# Side-chain replacements in a nanobody against an aminoacyl-tRNA hydrolase

The target was an aminoacyl-tRNA hydrolase from Actinomycetes, possibly a single domain of it. The site lay on its N-terminal strands and the neighbouring loops and helices.

Target sequence: MSDLVVNDRLVIPAAELAERFSRSSGPGGQGVNTTESRVELSFDLLRSPSVPDSLRQRMLERLDRRLVNGVVTVAASDSRTQLANREAARNRLAALLRDAAAPPPPRRRPTKPSRGAKERRLAAKKHRSEIKKGRRGQIE

Starting nanobody: EVQLVESGGGLVQAGESLRLSCAASGSIADALLMGWYRQPPGKQREGVAAINIDGGASYAESVKGRFAISKANAKNTVYLQMNSLRPEDTAVYYCKVWKDRREYWGQGTQVTVSS

Co-folded model of the target and the binder:
Amino acid sequence: MSDLVVNDRLVIPAAELAERFSRSSGPGGQGVNTTESRVELSFDLLRSPSVPDSLRQRMLERLDRRLVNGVVTVAASDSRTQLANREAARNRLAALLRDAAAPPPPRRRPTKPSRGAKERRLAAKKHRSEIKKGRRGQIE
Amino acid sequence: EVQLVESGGGLVQAGESLRLSCAASGSIADALLMGWYRQPPGKQREGVAAINIDGGASYAESVKGRFAISKANAKNTVYLQMNSLRPEDTAVYYCKVWKDRREYWGQGTQVTVSS
């Protein structure tokens, strides 16, 4: 198993990746259940020495619901072969980590408020007041 | 461009130690990741140990507590100390450096552990 390239600044060494194989019920039914073609790929984001501390905090926040005890796990079982599912799991994990590690958008340069900006402020204030009436929009 | 040359392999008995060295032709101080990988006979290449730019080290479960990776930036060299060697550690060991968005591999050094 090779290292996982996330982006130009983050490469996960193969030693930090864990694969598990299991039976898959994928398309085509019973024949797939006799092989271990399902792949789970796990990475311990919380404890990884390969992730810089500043980047780790952002990734943990963005992946919060995907983590179990700091570990992110992806699965692939759609392909008929273990090899294809291993590559799919790797691609899914890399994409997930890449998105979580992405820098925030650049700050826009300040500009003078325009007439439209005033109207957007009033609309945002009105919208915000409507949001306060319900907890549902805050929790989810 | 970085060229890597591994050394320190050989034939040893189970329980003995070896130290592998990987000399780089250029600076490794800015390498994002460096590591040791091995290919056992008839098997795919697998990760053994890695060290990041800040010195953080990771190990495969099969070698934790027995192997130690380190680097000396001033010498452009990465090391793998291998203690309590077992026959299942028999493999060709490769050094890898990730630098400048590219990976560079050494030629490999044979480690053979007899029972």
């Amino acid at each position: 198993m090779s290292d996982l390239v996330v982006n130009d600044r983050l490469v996960i060494p193969a030693a930090e990746l864990a694969e598990r194989f299991s039976r898959s019920s994928g398309p085509g039914g019973q024949g797939v259940n006799t092989t271990e073609s399902r792949v789970e790929l796990s990475f311990d984001l919380l404890r990884s020495p390969s992730v810089p501390d500043s980047l780790r905090q952002r990734m943990l926040e963005r992946l919060d619901r995907r983590l179990v005890n700091g570990v992110v796990t992806v699965a692939a079982s759609d392909s008929r072969t273990q090899l294809a599912n291993r590559e799919a799991a790797r691609n899914r994990l890399a994409a997930l980590l890449r998105d979580a590690a992405a820098p925030p958008p650049p700050r826009r340069r300040p500009t003078k408020p325009s007439r439209g900006a005033k109207e957007r402020r009033l609309a945002a204030k009105k919208h915000r007041s409507e949001i306060k009436k319900g907890r549902r929009g805050q929790i989810e | 461009e970085v060229q890597l040359v591994e050394s320190g392999g050989g034939l040893v008995q189970a329980g003995e130690s070896l130290r592998l060295s990987c000399a780089a032709s250029g600076s490794i101080a800015d390498a994002l990741l460096m590591g040791w990988y091995r290919q056992p006979p008839g098997k795919q290449r697998e990760g053994v140990a890695a060290i990041n730019i800040d010195g953080g080290a990771s190990y495969a479960e099969s070698v934790k507590g027995r192997f130690a990776i380190s680097k000396a930036n001033a010498k452009n060299t990465v090391y793998l100390q291998m203690n309590s060697l077992r026959p299942e550690d028999t493999a060709v060991y490769y050094c890898k450096v990730w630098k400048d968005r590219r990976e560079y591999w050494g030629q490999g050094t044979q480690v053979t552990v007899s029972s």

All structures and binding outcomes here were computed predictions, not measurements. Residues were numbered sequentially along each chain, without an antibody numbering scheme. Each round modified the nanobody's parent sequence, the best design up to that point.

## Round 1: A50M and S58Y

In CDR2, Ala50 rested on target Pro13, while Ser58 hydrogen-bonded to target Glu16 and packed against it and Pro49. If tested, the variant was expected to fall far behind the parent sequence. No reliable binding pose emerged; either larger side chain may have crowded the interface.

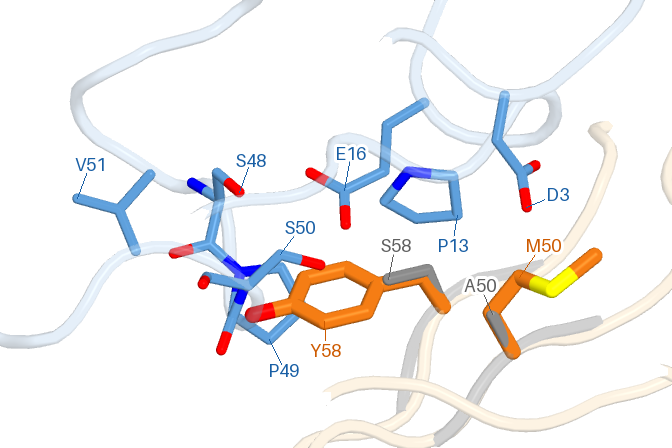
A50M and S58Y overlaid on the earlier pose near target Pro13, Glu16 and Pro49, with old side chains gray, new ones orange and target residues blue. In every panel, a dashed line is a polar contact in that particular model; some don't hold up in repeat predictions, and the text doesn't count them.

## Round 2: A50L and S58P

The same positions, facing target Pro13, Glu16 and Pro49, received leucine and proline. The computed verdict was strongly detrimental. The model could not place the binder confidently, perhaps because of leucine's bulk or proline's backbone constraint.

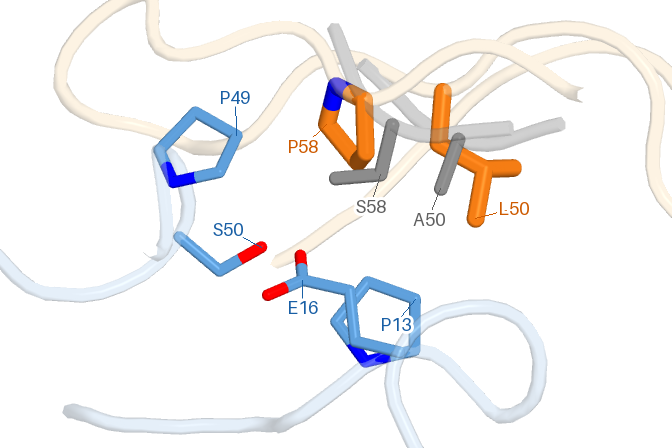
A50L and S58P beside target Pro13, Glu16 and Pro49.

## Round 3: L32M and Y59S

Leu32 in CDR1 lay against target Arg9, Leu10 and Val11; Tyr59 in CDR2 only grazed target Ala15. The variant was predicted to bind about as before, and the parent sequence stayed. Met32 touched only Arg9, Ser59 still grazed Ala15, and binder Trp98 traded target Val5 for Asp8. Flexible, nonpolar methionine seemed an adequate substitute.

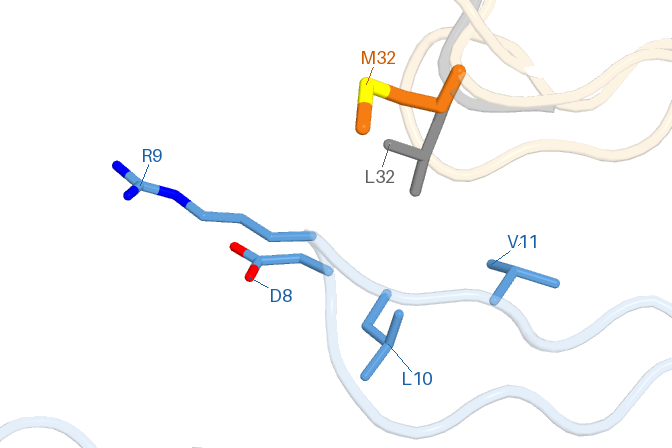
L32M beside target Arg9, Leu10 and Val11.

## Round 4: L33S and R101Y

Leu33 in CDR1 covered target Val11 and Pro13, and Arg101 in CDR3 formed a salt bridge with target Asp8. Relative to the parent sequence, the predicted interaction was weaker. The pose became uncertain. Serine may have left a nonpolar patch uncovered, though its effect was not separated from tyrosine's.

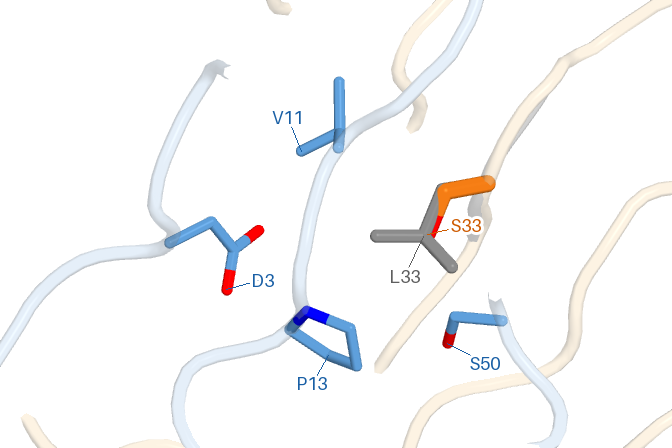
L33S overlaid on the earlier pose near target Val11 and Pro13.

## Round 5: A50F and K96R

Binder Ala50 touched target Pro13, and Lys96 in CDR3 made a salt bridge with target Asp3. These replacements greatly weakened predicted binding, leaving no dependable pose. Arginine kept the charge, and this was another loss involving a larger residue at 50, so crowding was plausible. Position 50, however, was never changed alone.

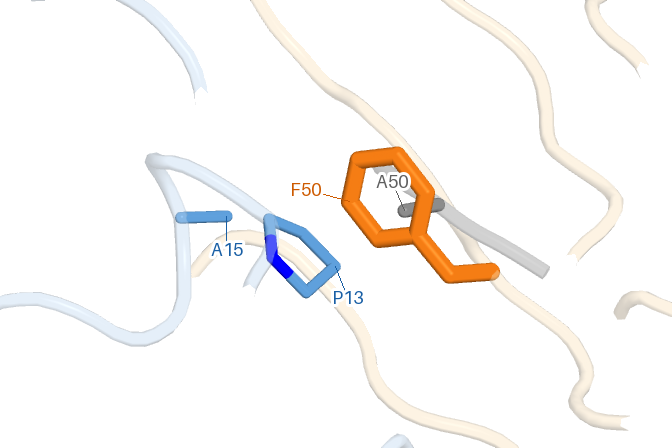
A50F beside target Pro13 and Ala15.

## Round 6: L32D

Binder Leu32 packed along target Arg9, Leu10 and Val11. With aspartate there, the complex was predicted to be less stable, and its geometry was unresolved. Despite the nearby arginine, a carboxylate probably suited this partly nonpolar surface poorly, since burying a charge costs hydration.

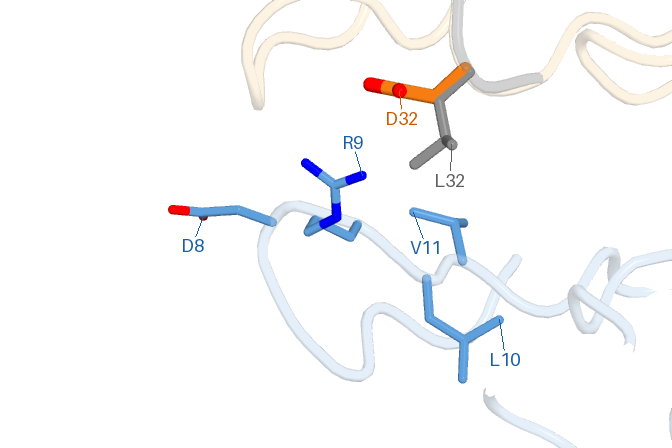
L32D overlaid on the earlier pose near target Arg9, Leu10 and Val11.

## Round 7: L32F and L33V

The two CDR1 leucines together covered target Arg9, Leu10, Val11 and Pro13. This variant was expected to trail the parent sequence by a wide margin. It had no convincing pose. Both replacements were hydrophobic, which suggested that shape also mattered at one or both positions.

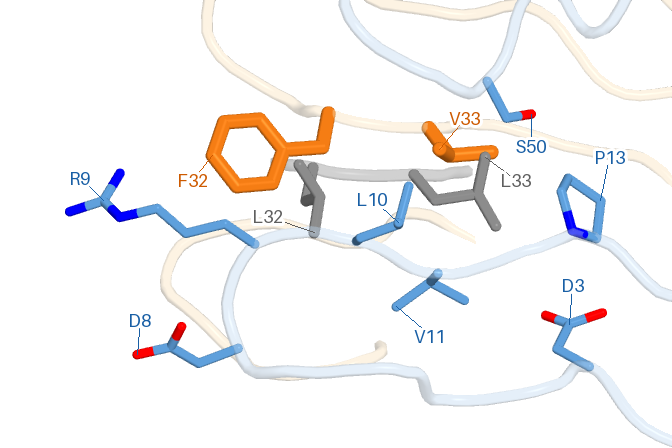
L32F and L33V beside target Arg9, Leu10, Val11 and Pro13.

## Round 8: S58E

Binder Ser58 hydrogen-bonded to target Glu16 and touched Pro49. Glutamate alone was judged strongly detrimental to predicted binding. No trustworthy pose resulted, plausibly because a longer, negative side chain was pushed toward the like charge of Glu16.

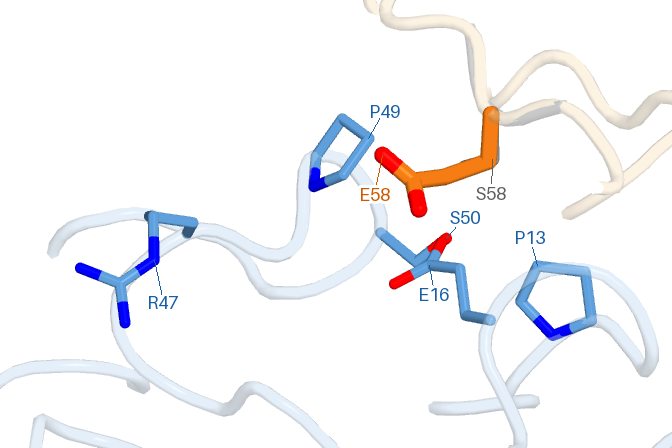
S58E overlaid on the earlier pose near target Glu16 and Pro49.

## Round 9: S58A and W98Y

Binder Ser58 met target Glu16 and Pro49, while Trp98 in CDR3 lay on target Val5 and Val11. The variant was predicted to bind more readily and became the parent sequence. Ala58 kept the packing without the hydrogen bond, and Tyr98 covered both valines. Binder Arg101 stopped packing on target Asp8 but kept its salt bridge. Smaller side chains may have fitted better, though neither replacement could be credited alone.

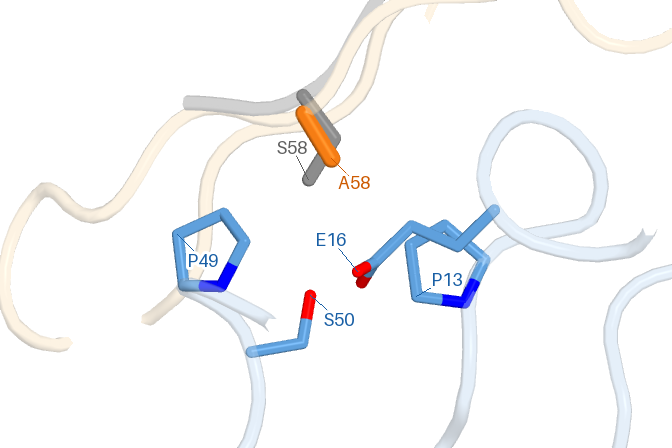
S58A beside target Glu16 and Pro49.

## Round 10: K96H

Binder Lys96 paired with target Asp3. Compared with the parent sequence, histidine made the modelled interaction much weaker, with no settled pose. Shorter and mostly neutral, it probably could not sustain the salt bridge.

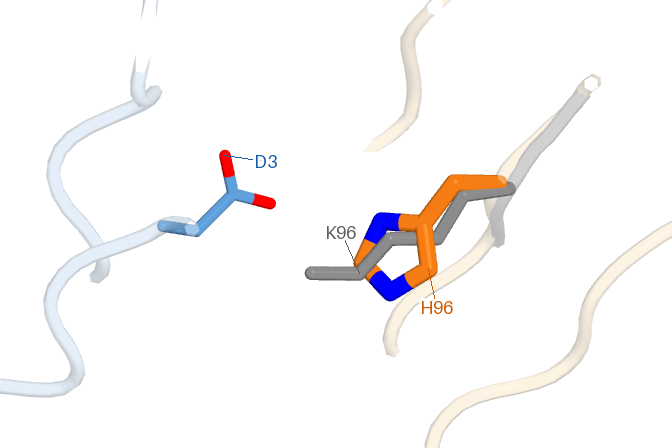
K96H overlaid on the earlier pose near target Asp3.

## Round 11: M34A and R101S

Met34 in CDR1 had no consistent target contact, and binder Arg101 was salt-bridged to target Asp8. The pair strengthened predicted binding and was carried forward. Neither new residue touched the target steadily, so contacts did not explain the gain. The Asp8 bridge appeared dispensable.

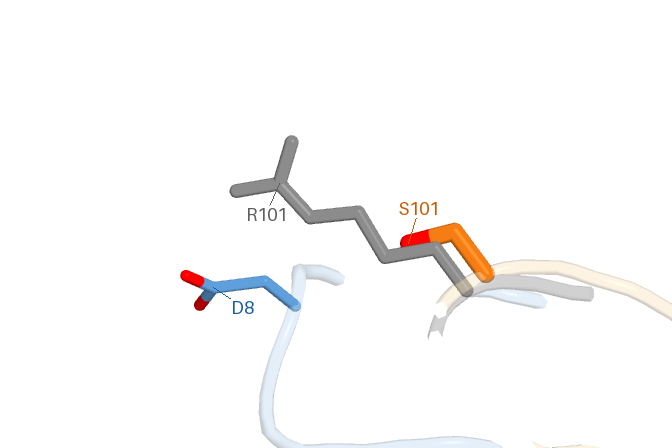
R101S near target Asp8.

## Round 12: G56F and A57T

Gly56 and Ala57 in CDR2 only brushed target Pro49. With both replaced, the complex was predicted to be about as stable as before, and the parent sequence was kept. Phe56 packed on target Pro49, Arg135 and Arg136, and Thr57 grazed Pro49 and Gly137. Binder Ala58 lost its Pro49 contact, which may have offset the added packing.

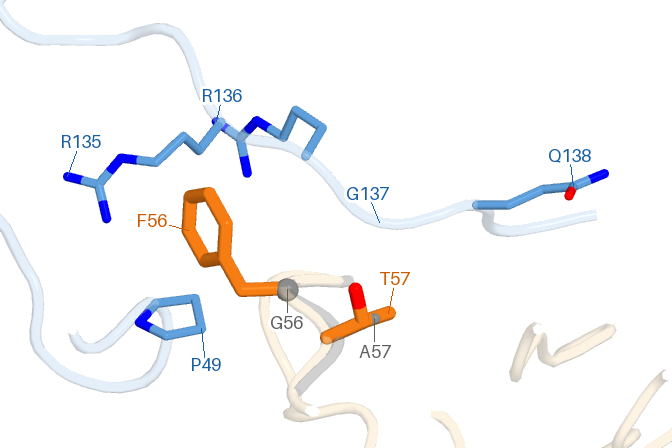
G56F and A57T, with the old binder overlaid on the new pose, near target Pro49, Arg135, Arg136 and Gly137.

## Round 13: D54Y

Asp54 in CDR2 made no lasting contact with the target. The tyrosine variant was expected to come out ahead and became the parent sequence. Tyr54 hydrogen-bonded to the backbone of target Arg9 and packed on target Pro52. Its ring and hydroxyl likely linked these two loops. An unfavorable approach between binder Glu103 and target Asp3 also disappeared.

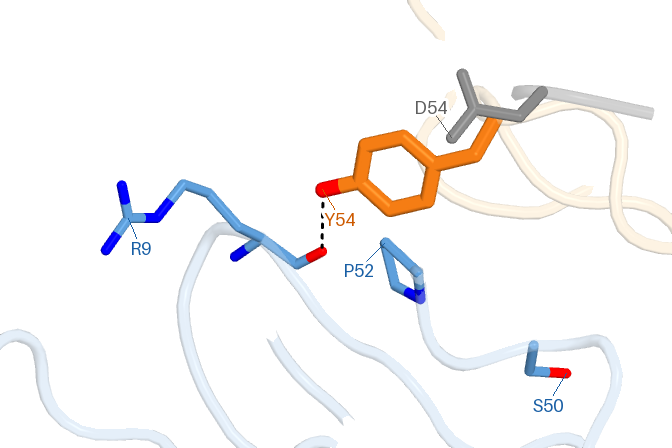
D54Y beside target Arg9 and Pro52.

## Round 14: Y98F

Binder Tyr98 sat on target Val5 and Val11. The computed verdict on phenylalanine was inconsequential, so tyrosine stayed. Phe98 covered the same valines, suggesting that the ring did the work and the hydroxyl added little.

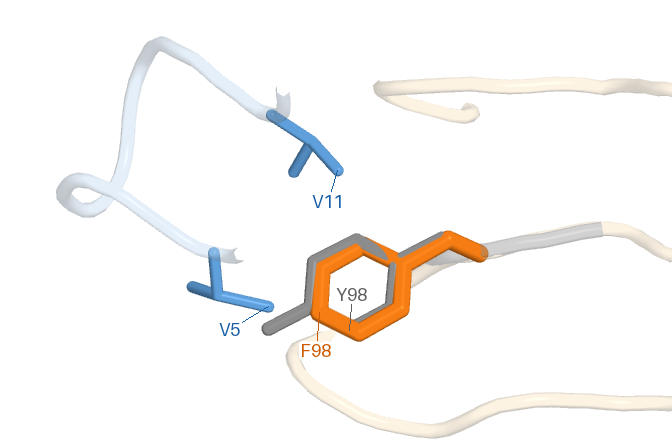
Y98F beside target Val5 and Val11.

## Round 15: L33F and Y54W

Binder Leu33 by now touched target Asp3, Val11 and Pro13, while Tyr54 engaged the target's Arg9 backbone and Pro52. The variant was predicted to bind less readily and was dropped. Phe33 kept leucine's partners, but Trp54 held no steady contact. Binder Leu32 lost target Arg9 and Leu10, binder Asn52 moved its hydrogen bond from the backbone of target Ser50 to that of Pro49, and binder Glu103 again approached target Asp3. Either larger ring could have shifted the fit.

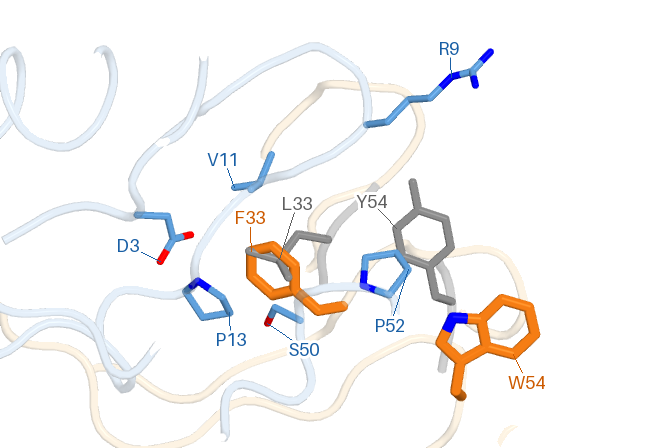
L33F and Y54W near target Arg9, Val11, Pro13 and Pro52.

## What the target wants from a binder

The best design came from round 13 and carried M34A, D54Y, S58A, W98Y and R101S. It had a confidently modelled interface and was predicted to bind far better than the start.

Final nanobody: EVQLVESGGGLVQAGESLRLSCAASGSIADALLAGWYRQPPGKQREGVAAINIYGGAAYAESVKGRFAISKANAKNTVYLQMNSLRPEDTAVYYCKVYKDSREYWGQGTQVTVSS

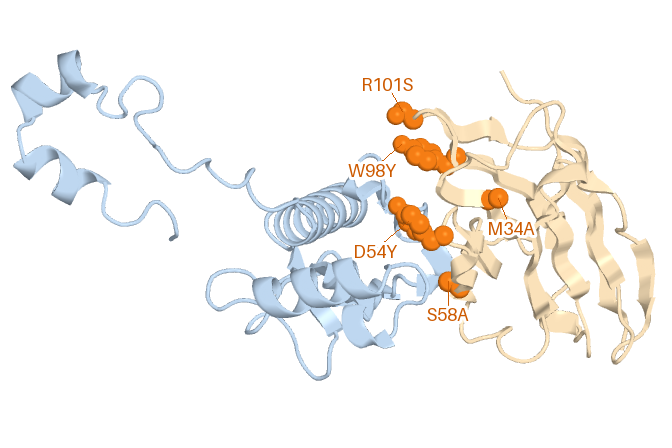
The final complex, with the target pale blue, the binder pale orange and the changed side chains as orange spheres.

The predictions favored nonpolar cover for the target's strands and adjacent Pro13: leucines at binder positions 32 and 33, and tyrosine or phenylalanine at 98, over target Val5 and Val11. They favored small residues at binder 50 and 58, facing target Pro13 and Glu16, and lysine at 96 for target Asp3. Tyrosine at binder 54, reaching the target's Arg9 backbone and Pro52, gave the only gain traceable to a single replacement.

Three unvaried binder residues also supplied hydrogen bonds: Tyr37 to target Asp3, Arg45 backbone-to-backbone with target Met1, and Asn52 to the target's Ser50 backbone.

The predictions disfavored acidic residues at binder 32 or 58 and histidine at 96. Paired replacements argued, less directly, against bulk at 50, reshaping 33 and tryptophan at 54. Neither a salt bridge to target Asp8 nor packing on the target's C-terminal tail appeared necessary.